# Reading a nanobody interface with ThiS

The target was ThiS, a bacterial sulfur carrier protein.

Target sequence: MALVRLPRSLVDLFPALPRQAEVPDVGTVAELVASLDARWPGLRDRLCDEGPALREHINVFVDGERSGLSAPLRPDSVVIVLPAVAGG

Starting nanobody: QVQLVESGGGLAKPGGSLRLSCVATGTIYAILMMGWYRQAPGKDRELVAEISLDGKTKYADSVKGRFTISRDDAKNAVYLQMSDLKSEDTAVYYCNIEFVTNIGGLIDLNDYWGQGTRVTVSS

Backbone model:
Amino acid sequence: MALVRLPRSLVDLFPALPRQAEVPDVGTVAELVASLDARWPGLRDRLCDEGPALREHINVFVDGERSGLSAPLRPDSVVIVLPAVAGG
Amino acid sequence: QVQLVESGGGLAKPGGSLRLSCVATGTIYAILMMGWYRQAPGKDRELVAEISLDGKTKYADSVKGRFTISRDDAKNAVYLQMSDLKSEDTAVYYCNIEFVTNIGGLIDLNDYWGQGTRVTVSS
């Protein structure tokens, strides 16, 4: 099970969205995003544009390293979603 | 280690003003959400105000128009300007920050609370 950790700015927009969630059976960040959207509709639109690509104001970290939608996930990966910081 | 130092509480009369400050110190890569919560005796802790990294604010209905939250990212600080104070504003006020660390090149997300500062509004 991959573990996803979410910032308050995202959690505040969705009722019942937890700060952490376990996501089964995902092999990439893109699959993780799709799985999250199935459980909390609208999450994908907050994270990705129509392309799809991560939005400019969203960073994703897999096991502490900045990653894109195609990045592979291990069964025990920790994925952190953060807004882009100011000035960076 | 990260520490939060809160100040600015105390005694005020109805209609008066106070300014709360909370300064975070330690190894911090970035601060995301900052906020003030309060807890009156016998009541649950409630959000008073919060401010996001991009400056968006949210206020409890009971304080809109009277309280103003602000942040100073150069000082890792968040402030609450409280004006037109009322007896129902009496509570312990807690600073809360959501922040990112980068230890050994690894990004992690954290959430810390201050110890609280007392505000008493009485005639």

The starting design leaned mainly on CDR3, which lay along the target's Arg5, Phe61, Gly64, Ile80 and Leu82 and paired acidic side chains with its Arg5, Arg8 and Arg19. CDR1 reached the target's Pro83 and Val85, as well as Arg8 and Ser9.

All structures and binding effects here were computed, not measured. Numbering is sequential along each chain rather than by an antibody scheme. Substitutions are always in the binder, and the parent is the best design up to that point.

## 1. p.Leu109Arg

Leu109 in CDR3 rested on the target's Ile80 and Leu82, its backbone hydrogen-bonded to Arg5. p.Leu109Arg was predicted to weaken binding greatly. No reliable pose emerged, probably because a positive charge suits neither that hydrophobic patch nor the neighbouring arginine.

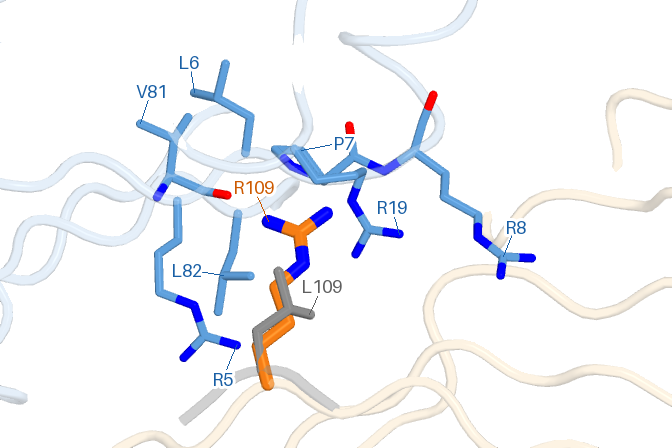
p.Leu109Arg overlaid on the parent's pose near Arg5 and Leu82, with the old side chain gray, the new orange and target residues blue. Dashes in these pictures mark polar contacts in a single prediction; the discussion ignores those that don't recur across predictions.

## 2. p.Leu32Ile/p.Leu53Tyr

Leu32 in CDR1 lay against the target's Pro83, while Leu53 in CDR2 grazed Val85. Of parent and variant, the better predicted binder was the parent. Ile32 kept Pro83 and Tyr53 reached both Pro83 and Val85, so the contacts do not explain the loss.

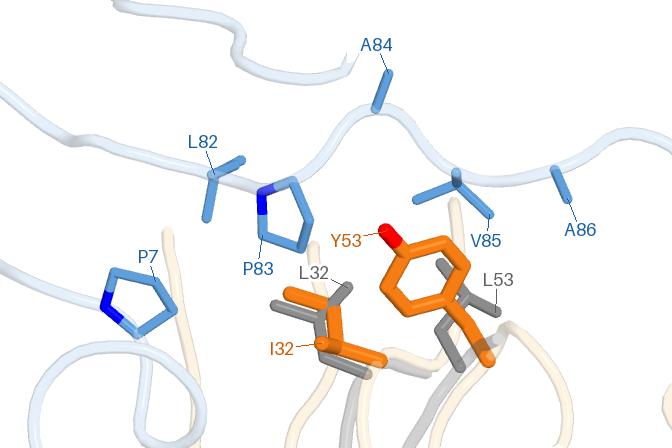
p.Leu32Ile/p.Leu53Tyr beside the target's Pro83 and Val85.

## 3. p.Leu32Gly/p.Asp108Gly

Leu32 covered the target's Pro83, and Asp108 in CDR3 formed a salt bridge with Arg5. Bearing both glycines, the binder was modelled to bind far less strongly. It had no dependable pose; lost side chains and looser loops could both have contributed.

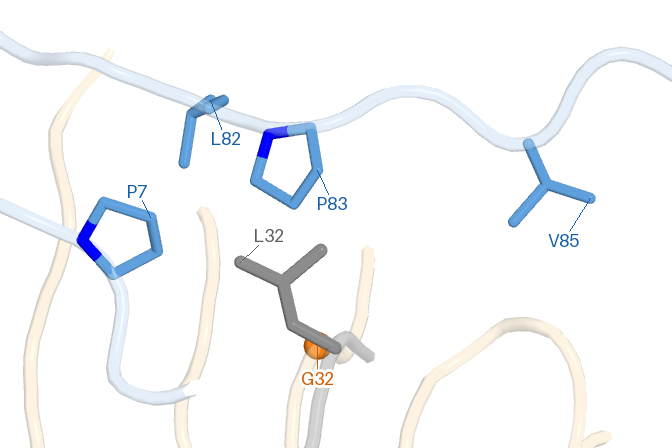
p.Leu32Gly near the target's Pro83 and Val85.

## 4. p.Leu106Glu/p.Asp108Arg

Leu106 in CDR3 sat against the target's Gly64, near the Asp108 bridge to Arg5. These substitutions were expected to lower affinity. Glu106 only brushed Gly64, Arg108 only brushed Ile80, and Ile107 lost its backbone hydrogen bond to Gly64. Reversing the charge opposite Arg5 may have helped loosen this stretch.

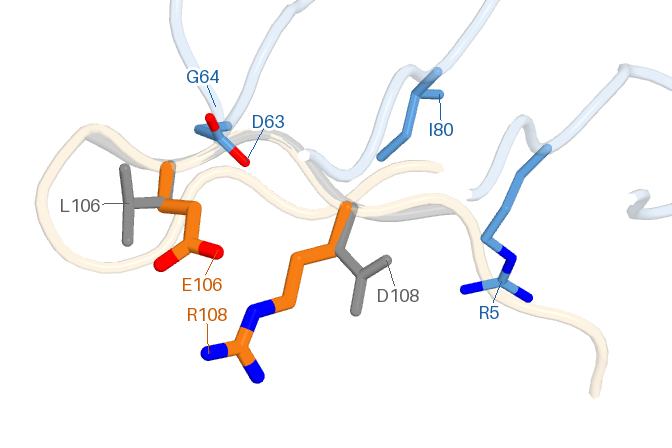
p.Leu106Glu/p.Asp108Arg with the target's Arg5, Gly64 and Ile80.

## 5. p.Leu32Gln/p.Asn96Pro

Leu32 touched the target's Pro83, and Asn96, at the base of CDR3, hydrogen-bonded to Arg8. In predicted binding, the variant was a long step backward. It could not be placed with confidence. Proline cannot make that side-chain bond and glutamine is a polar partner for Pro83, so either might be responsible.

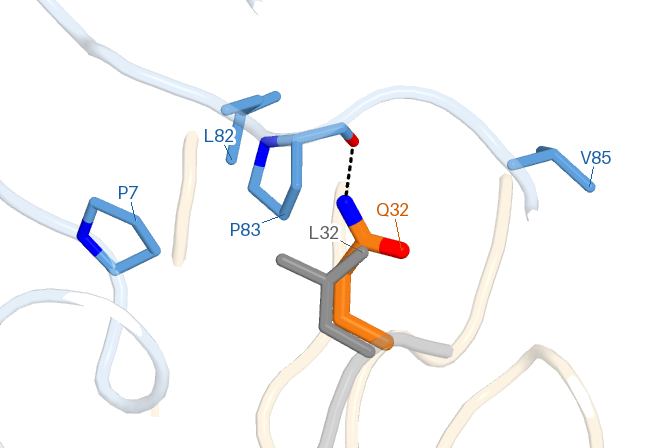
p.Leu32Gln near the target's Leu82 and Pro83.

## 6. p.Glu50Asp/p.Val100Thr

Glu50 in CDR2 sat near the target's like-charged Asp12, and Val100 in CDR3 rested on Leu82. According to the model, the pair probably boosted affinity, and the variant became the parent.

Asp50 stayed near Asp12 but formed a salt bridge with Arg8. Thr100 kept Leu82 and hydrogen-bonded to the backbone of Ala86, as its added hydroxyl allows. In CDR1, Ala30 moved from Val85 to Ala86, Leu32 also reached Ala86, and Tyr29 met Gly87. A firmer hold on the target's tail seems likely, though neither substitution was tested alone.

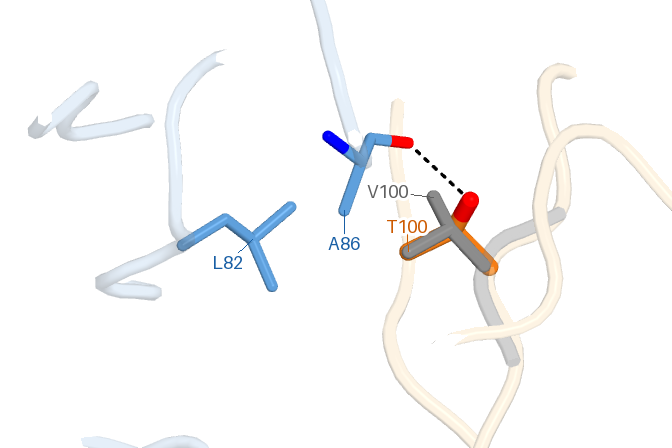
p.Val100Thr beside the target's Leu82 and Ala86.

## 7. p.Met33Gln/p.Leu109Phe

Met33 in CDR1 lay along the target's Arg8, and Leu109 occupied the Ile80 and Leu82 patch. The substitutions sharply weakened predicted binding. Gln33 kept Arg8 and Phe109 added Arg5 and Leu6, but Ala30 and Leu32 both left Ala86. The larger ring may have shifted the binder at CDR1's expense.

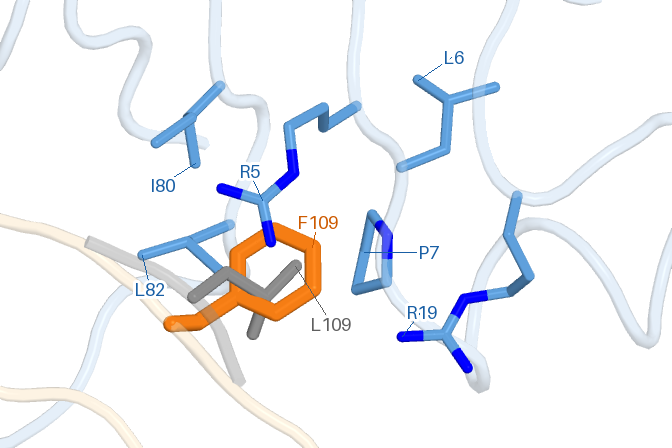
p.Leu109Phe among the target's Arg5, Leu6, Ile80 and Leu82.

## 8. p.Ile107Ala/p.Leu109Glu

Ile107 contacted the target's Phe61 and paired backbones with Gly64, while Leu109 covered Ile80 and Leu82. Of the two designs, the parent was by far the better predicted binder. The variant's pose was uncertain, plausibly because CDR3 had lost much of its hydrophobic surface.

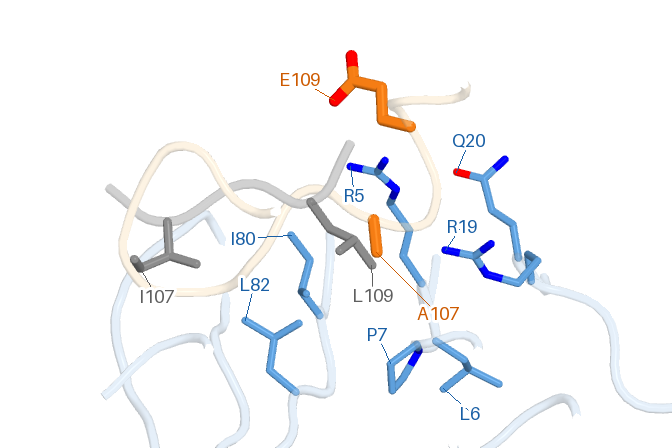
p.Ile107Ala/p.Leu109Glu overlaid on the parent's pose near the target's Arg5, Ile80 and Leu82.

## 9. p.Ala30Phe

Ala30 sat against the target's Ala86. With p.Ala30Phe, the binder was predicted to bind less strongly. Phe30 lay on Val85 instead, and Tyr29 lost Gly87, suggesting that in this parent the ring was accommodated by giving up contact further along the tail.

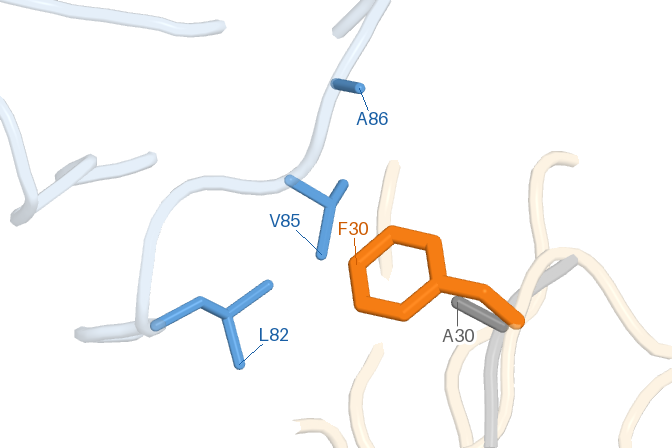
p.Ala30Phe beside the target's Val85 and Ala86.

## 10. p.Glu98Asp/p.Leu109Arg

Glu98 in CDR3 lay against the target's Arg8, hydrogen-bonded to its backbone and bridged to Arg19; Leu109 covered Ile80 and Leu82. The pair was expected to lower affinity severely. No credible pose was found. Arg109 alone had done as much in variant 1, so this says little about Asp98.

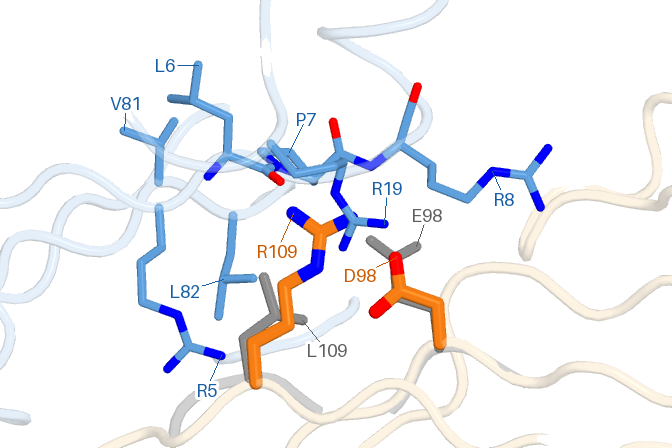
p.Glu98Asp/p.Leu109Arg overlaid on the parent's pose near the target's Arg8, Arg19 and Leu82.

## 11. p.Ala30Gln/p.Glu98Gln

Ala30 touched the target's Ala86, and Glu98 engaged Arg8 and Arg19. For computed binding, this was a major step back. The placement was unreliable. Removing the charge that paired with Arg19 is a plausible cause, although Gln30 may have contributed.

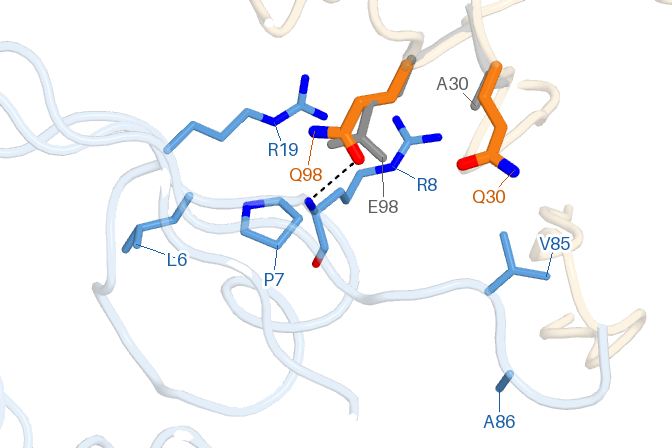
p.Ala30Gln/p.Glu98Gln with the target's Arg8, Arg19 and Ala86.

## 12. p.Met33Phe/p.Leu109Pro

Met33 flanked the target's Arg8, and Leu109 combined hydrophobic contact with a backbone bond to Arg5. By the model, these substitutions probably lowered affinity a great deal. No convincing pose remained. Proline lacks an amide hydrogen and constrains the backbone, which could have disrupted that bond; Phe33's share is unknown.

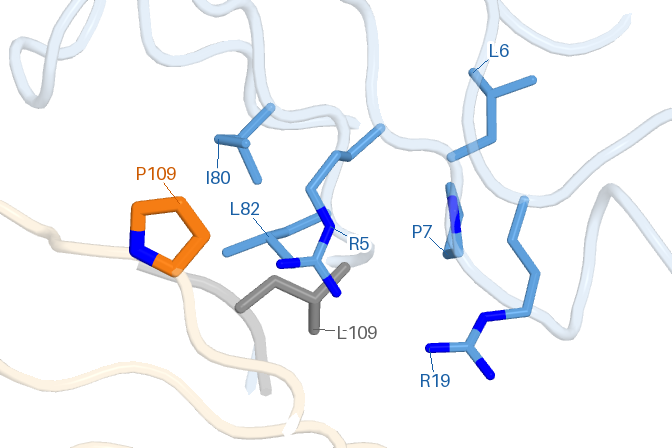
p.Leu109Pro near the target's Arg5, Ile80 and Leu82.

## 13. p.Ala30Thr/p.Glu98Asp

Ala30 met the target's Ala86, while Glu98 spanned Arg8 and Arg19. The substitutions were predicted to weaken binding greatly.

Asp98 kept the hydrogen bond and salt bridge but no longer lay against Arg8, and Thr30 made no lasting contact. Met33 gained Ser9 and Asp111 pressed against Arg19, but Tyr29 and Leu32 lost their contacts with the tail, and Leu109 its bond to Arg5. The shorter acid may have pulled the binder out of register.

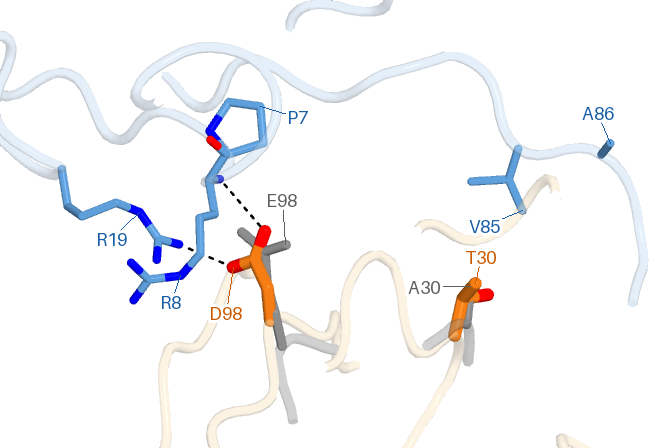
p.Ala30Thr/p.Glu98Asp with the target's Arg8, Arg19 and Ala86.

## 14. p.Leu32Pro/p.Leu106Met

Leu32 rested on the target's Ala86 and Leu106 on Gly64. Between parent and variant, the prediction strongly favored the parent. Both new residues kept those partners and Met33 gained Ser9, but Leu109 lost its bond to Arg5. The contacts hardly account for so large a drop.

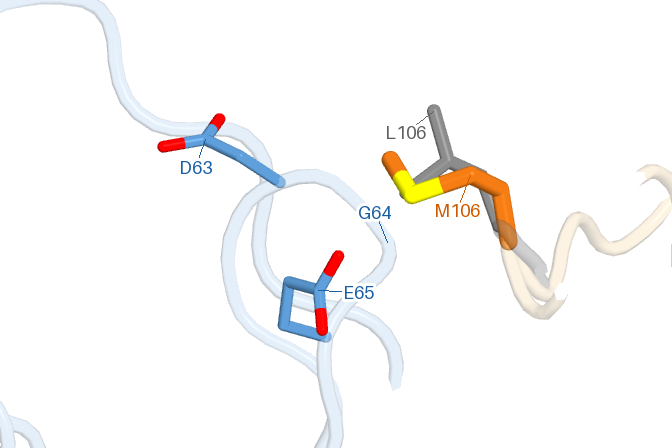
p.Leu106Met beside the target's Asp63, Gly64 and Glu65.

## 15. p.Ala30Phe/p.Glu98Asp

Ala30 lay on the target's Ala86, and Glu98 held Arg8 and Arg19. Carrying both substitutions, the binder was modelled to bind much less strongly. It had no trustworthy pose. Phe30 alone had cost less, which suggests that shortening the acid added to the damage.

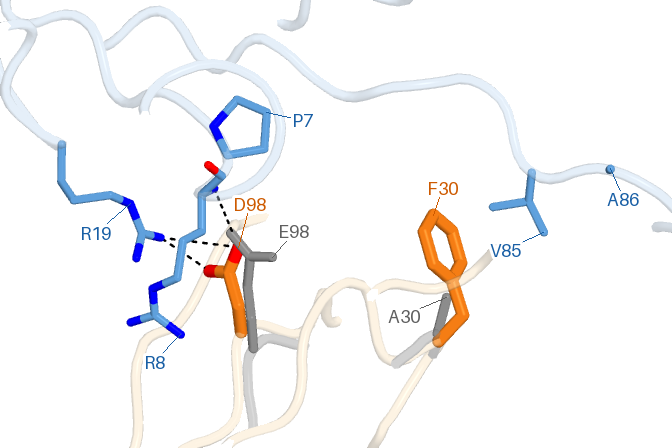
p.Ala30Phe/p.Glu98Asp with the target's Arg8, Arg19, Val85 and Ala86.

## 16. p.Leu53Ser/p.Thr100Leu

Leu53 now rested on the target's Val85, while Thr100 touched Leu82 and bonded to the Ala86 backbone. The pair was expected to reduce affinity. Ser53 had no stable contact, Leu100 kept only Leu82, and Tyr29, Ala30 and Leu32 lost Gly87 or Ala86. This fits a role for the threonine hydroxyl in holding the tail, without isolating it.

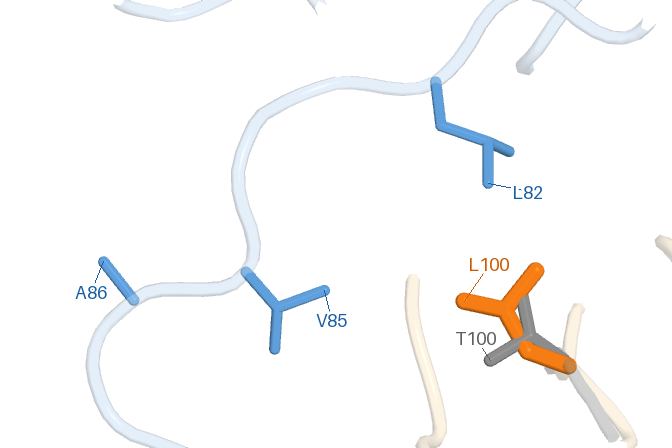
p.Thr100Leu near the target's Leu82 and Ala86.

## 17. p.Phe99Tyr

Phe99 in CDR3 had no persistent contact with the target. In predicted binding, p.Phe99Tyr was an improvement, and it was carried forward. Tyr99 made no such contact either, but neighbouring Glu98 gained the target's Pro7. The benefit was presumably indirect, perhaps through loop shape.

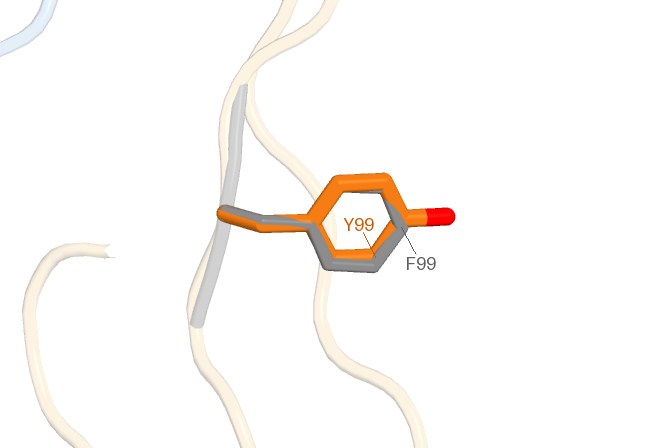
p.Phe99Tyr, with no target residue near enough to be drawn.

## 18. p.Ala30Phe/p.Leu53Phe

Ala30 touched the target's Ala86 and Leu53 its Val85. By the model, the two phenylalanines probably raised affinity, and this variant became the parent.

Phe30 covered Val85 and Ala86, Phe53 covered Pro83 and Val85, and Thr100 settled against Ala86, although Glu98 lost Pro7. The rings may have enclosed this nonpolar stretch together. Since Phe30 had been unfavorable in variant 9, its value apparently depended on Phe53, Tyr99 or both.

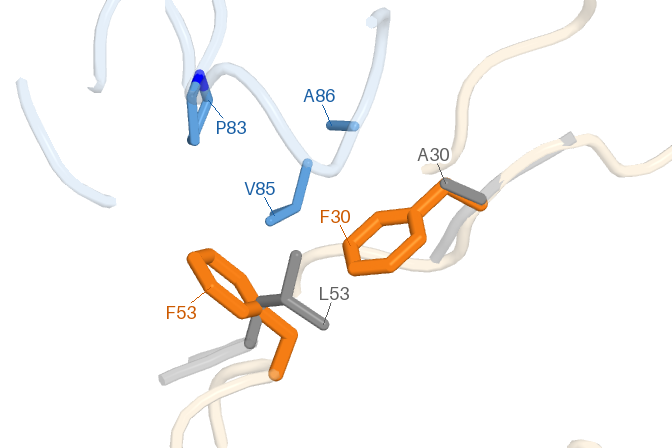
p.Ala30Phe/p.Leu53Phe around the target's Pro83, Val85 and Ala86.

## 19. p.Phe30Leu/p.Phe53Glu

Phe30 and Phe53 together covered the target's Pro83, Val85 and Ala86. Replacing them weakened predicted binding. Leu30 and Glu53 touched only Val85, Tyr29 lost Ala86 and Gly87, and Thr100 lost its hydrogen bond. A smaller side chain and a charged one probably held this nonpolar segment less well.

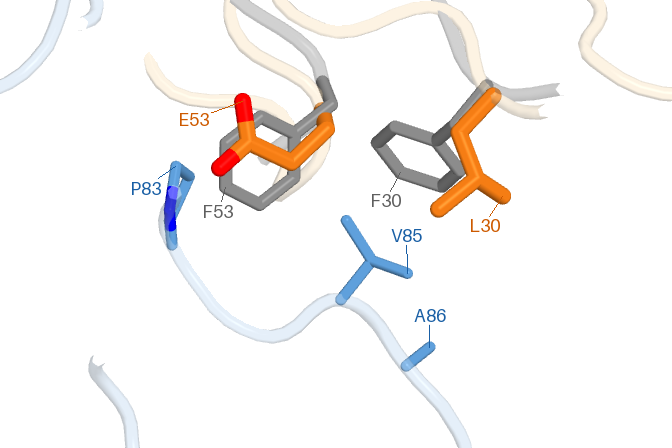
p.Phe30Leu/p.Phe53Glu near the target's Pro83, Val85 and Ala86.

## The final design and what ThiS wants

The best design was variant 18, carrying p.Ala30Phe/p.Glu50Asp/p.Leu53Phe/p.Phe99Tyr/p.Val100Thr. Its interface was modelled with confidence, and its predicted binding was far better than the starting design's.

Final sequence: QVQLVESGGGLAKPGGSLRLSCVATGTIYFILMMGWYRQAPGKDRELVADISFDGKTKYADSVKGRFTISRDDAKNAVYLQMSDLKSEDTAVYYCNIEYTTNIGGLIDLNDYWGQGTRVTVSS

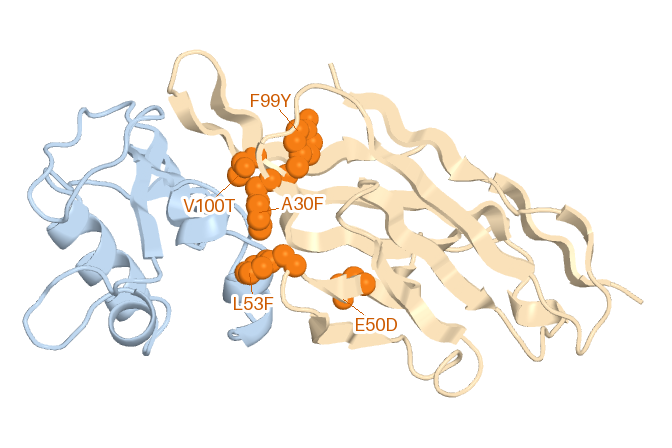
The final complex, with the target pale blue, the binder pale orange and side chains that differ from the start as orange spheres.

The predictions favor a hydrophobic CDR3 with intact backbone bonds: Leu109 on the target's Ile80 and Leu82, Ile107 on Phe61, and Leu106 on Gly64. Around this, they favor binder acids facing the target's arginines, with Asp108 at Arg5 and both Glu98 and Asp111 at Arg8 and Arg19, supported by Asn96 and Met33 at Arg8. In the final model, Asp50 no longer bridged to Arg8 and remained near the target's Asp12, which paired with the binder's Lys58.

Along the target's Pro83 to Gly87, the predictions favor nonpolar cover from Tyr29, Leu32 and the paired Phe30 and Phe53, with Thr100 bonding to the Ala86 backbone and Tyr99 helping indirectly.

They argue against charge at position 109, shortening or neutralizing Glu98, removing the acid at 108, and introducing proline or glycine at contact positions. Most of that evidence came from double substitutions, so individual blame is uncertain. Extra bulk was favored only where the existing hold on the target's tail survived.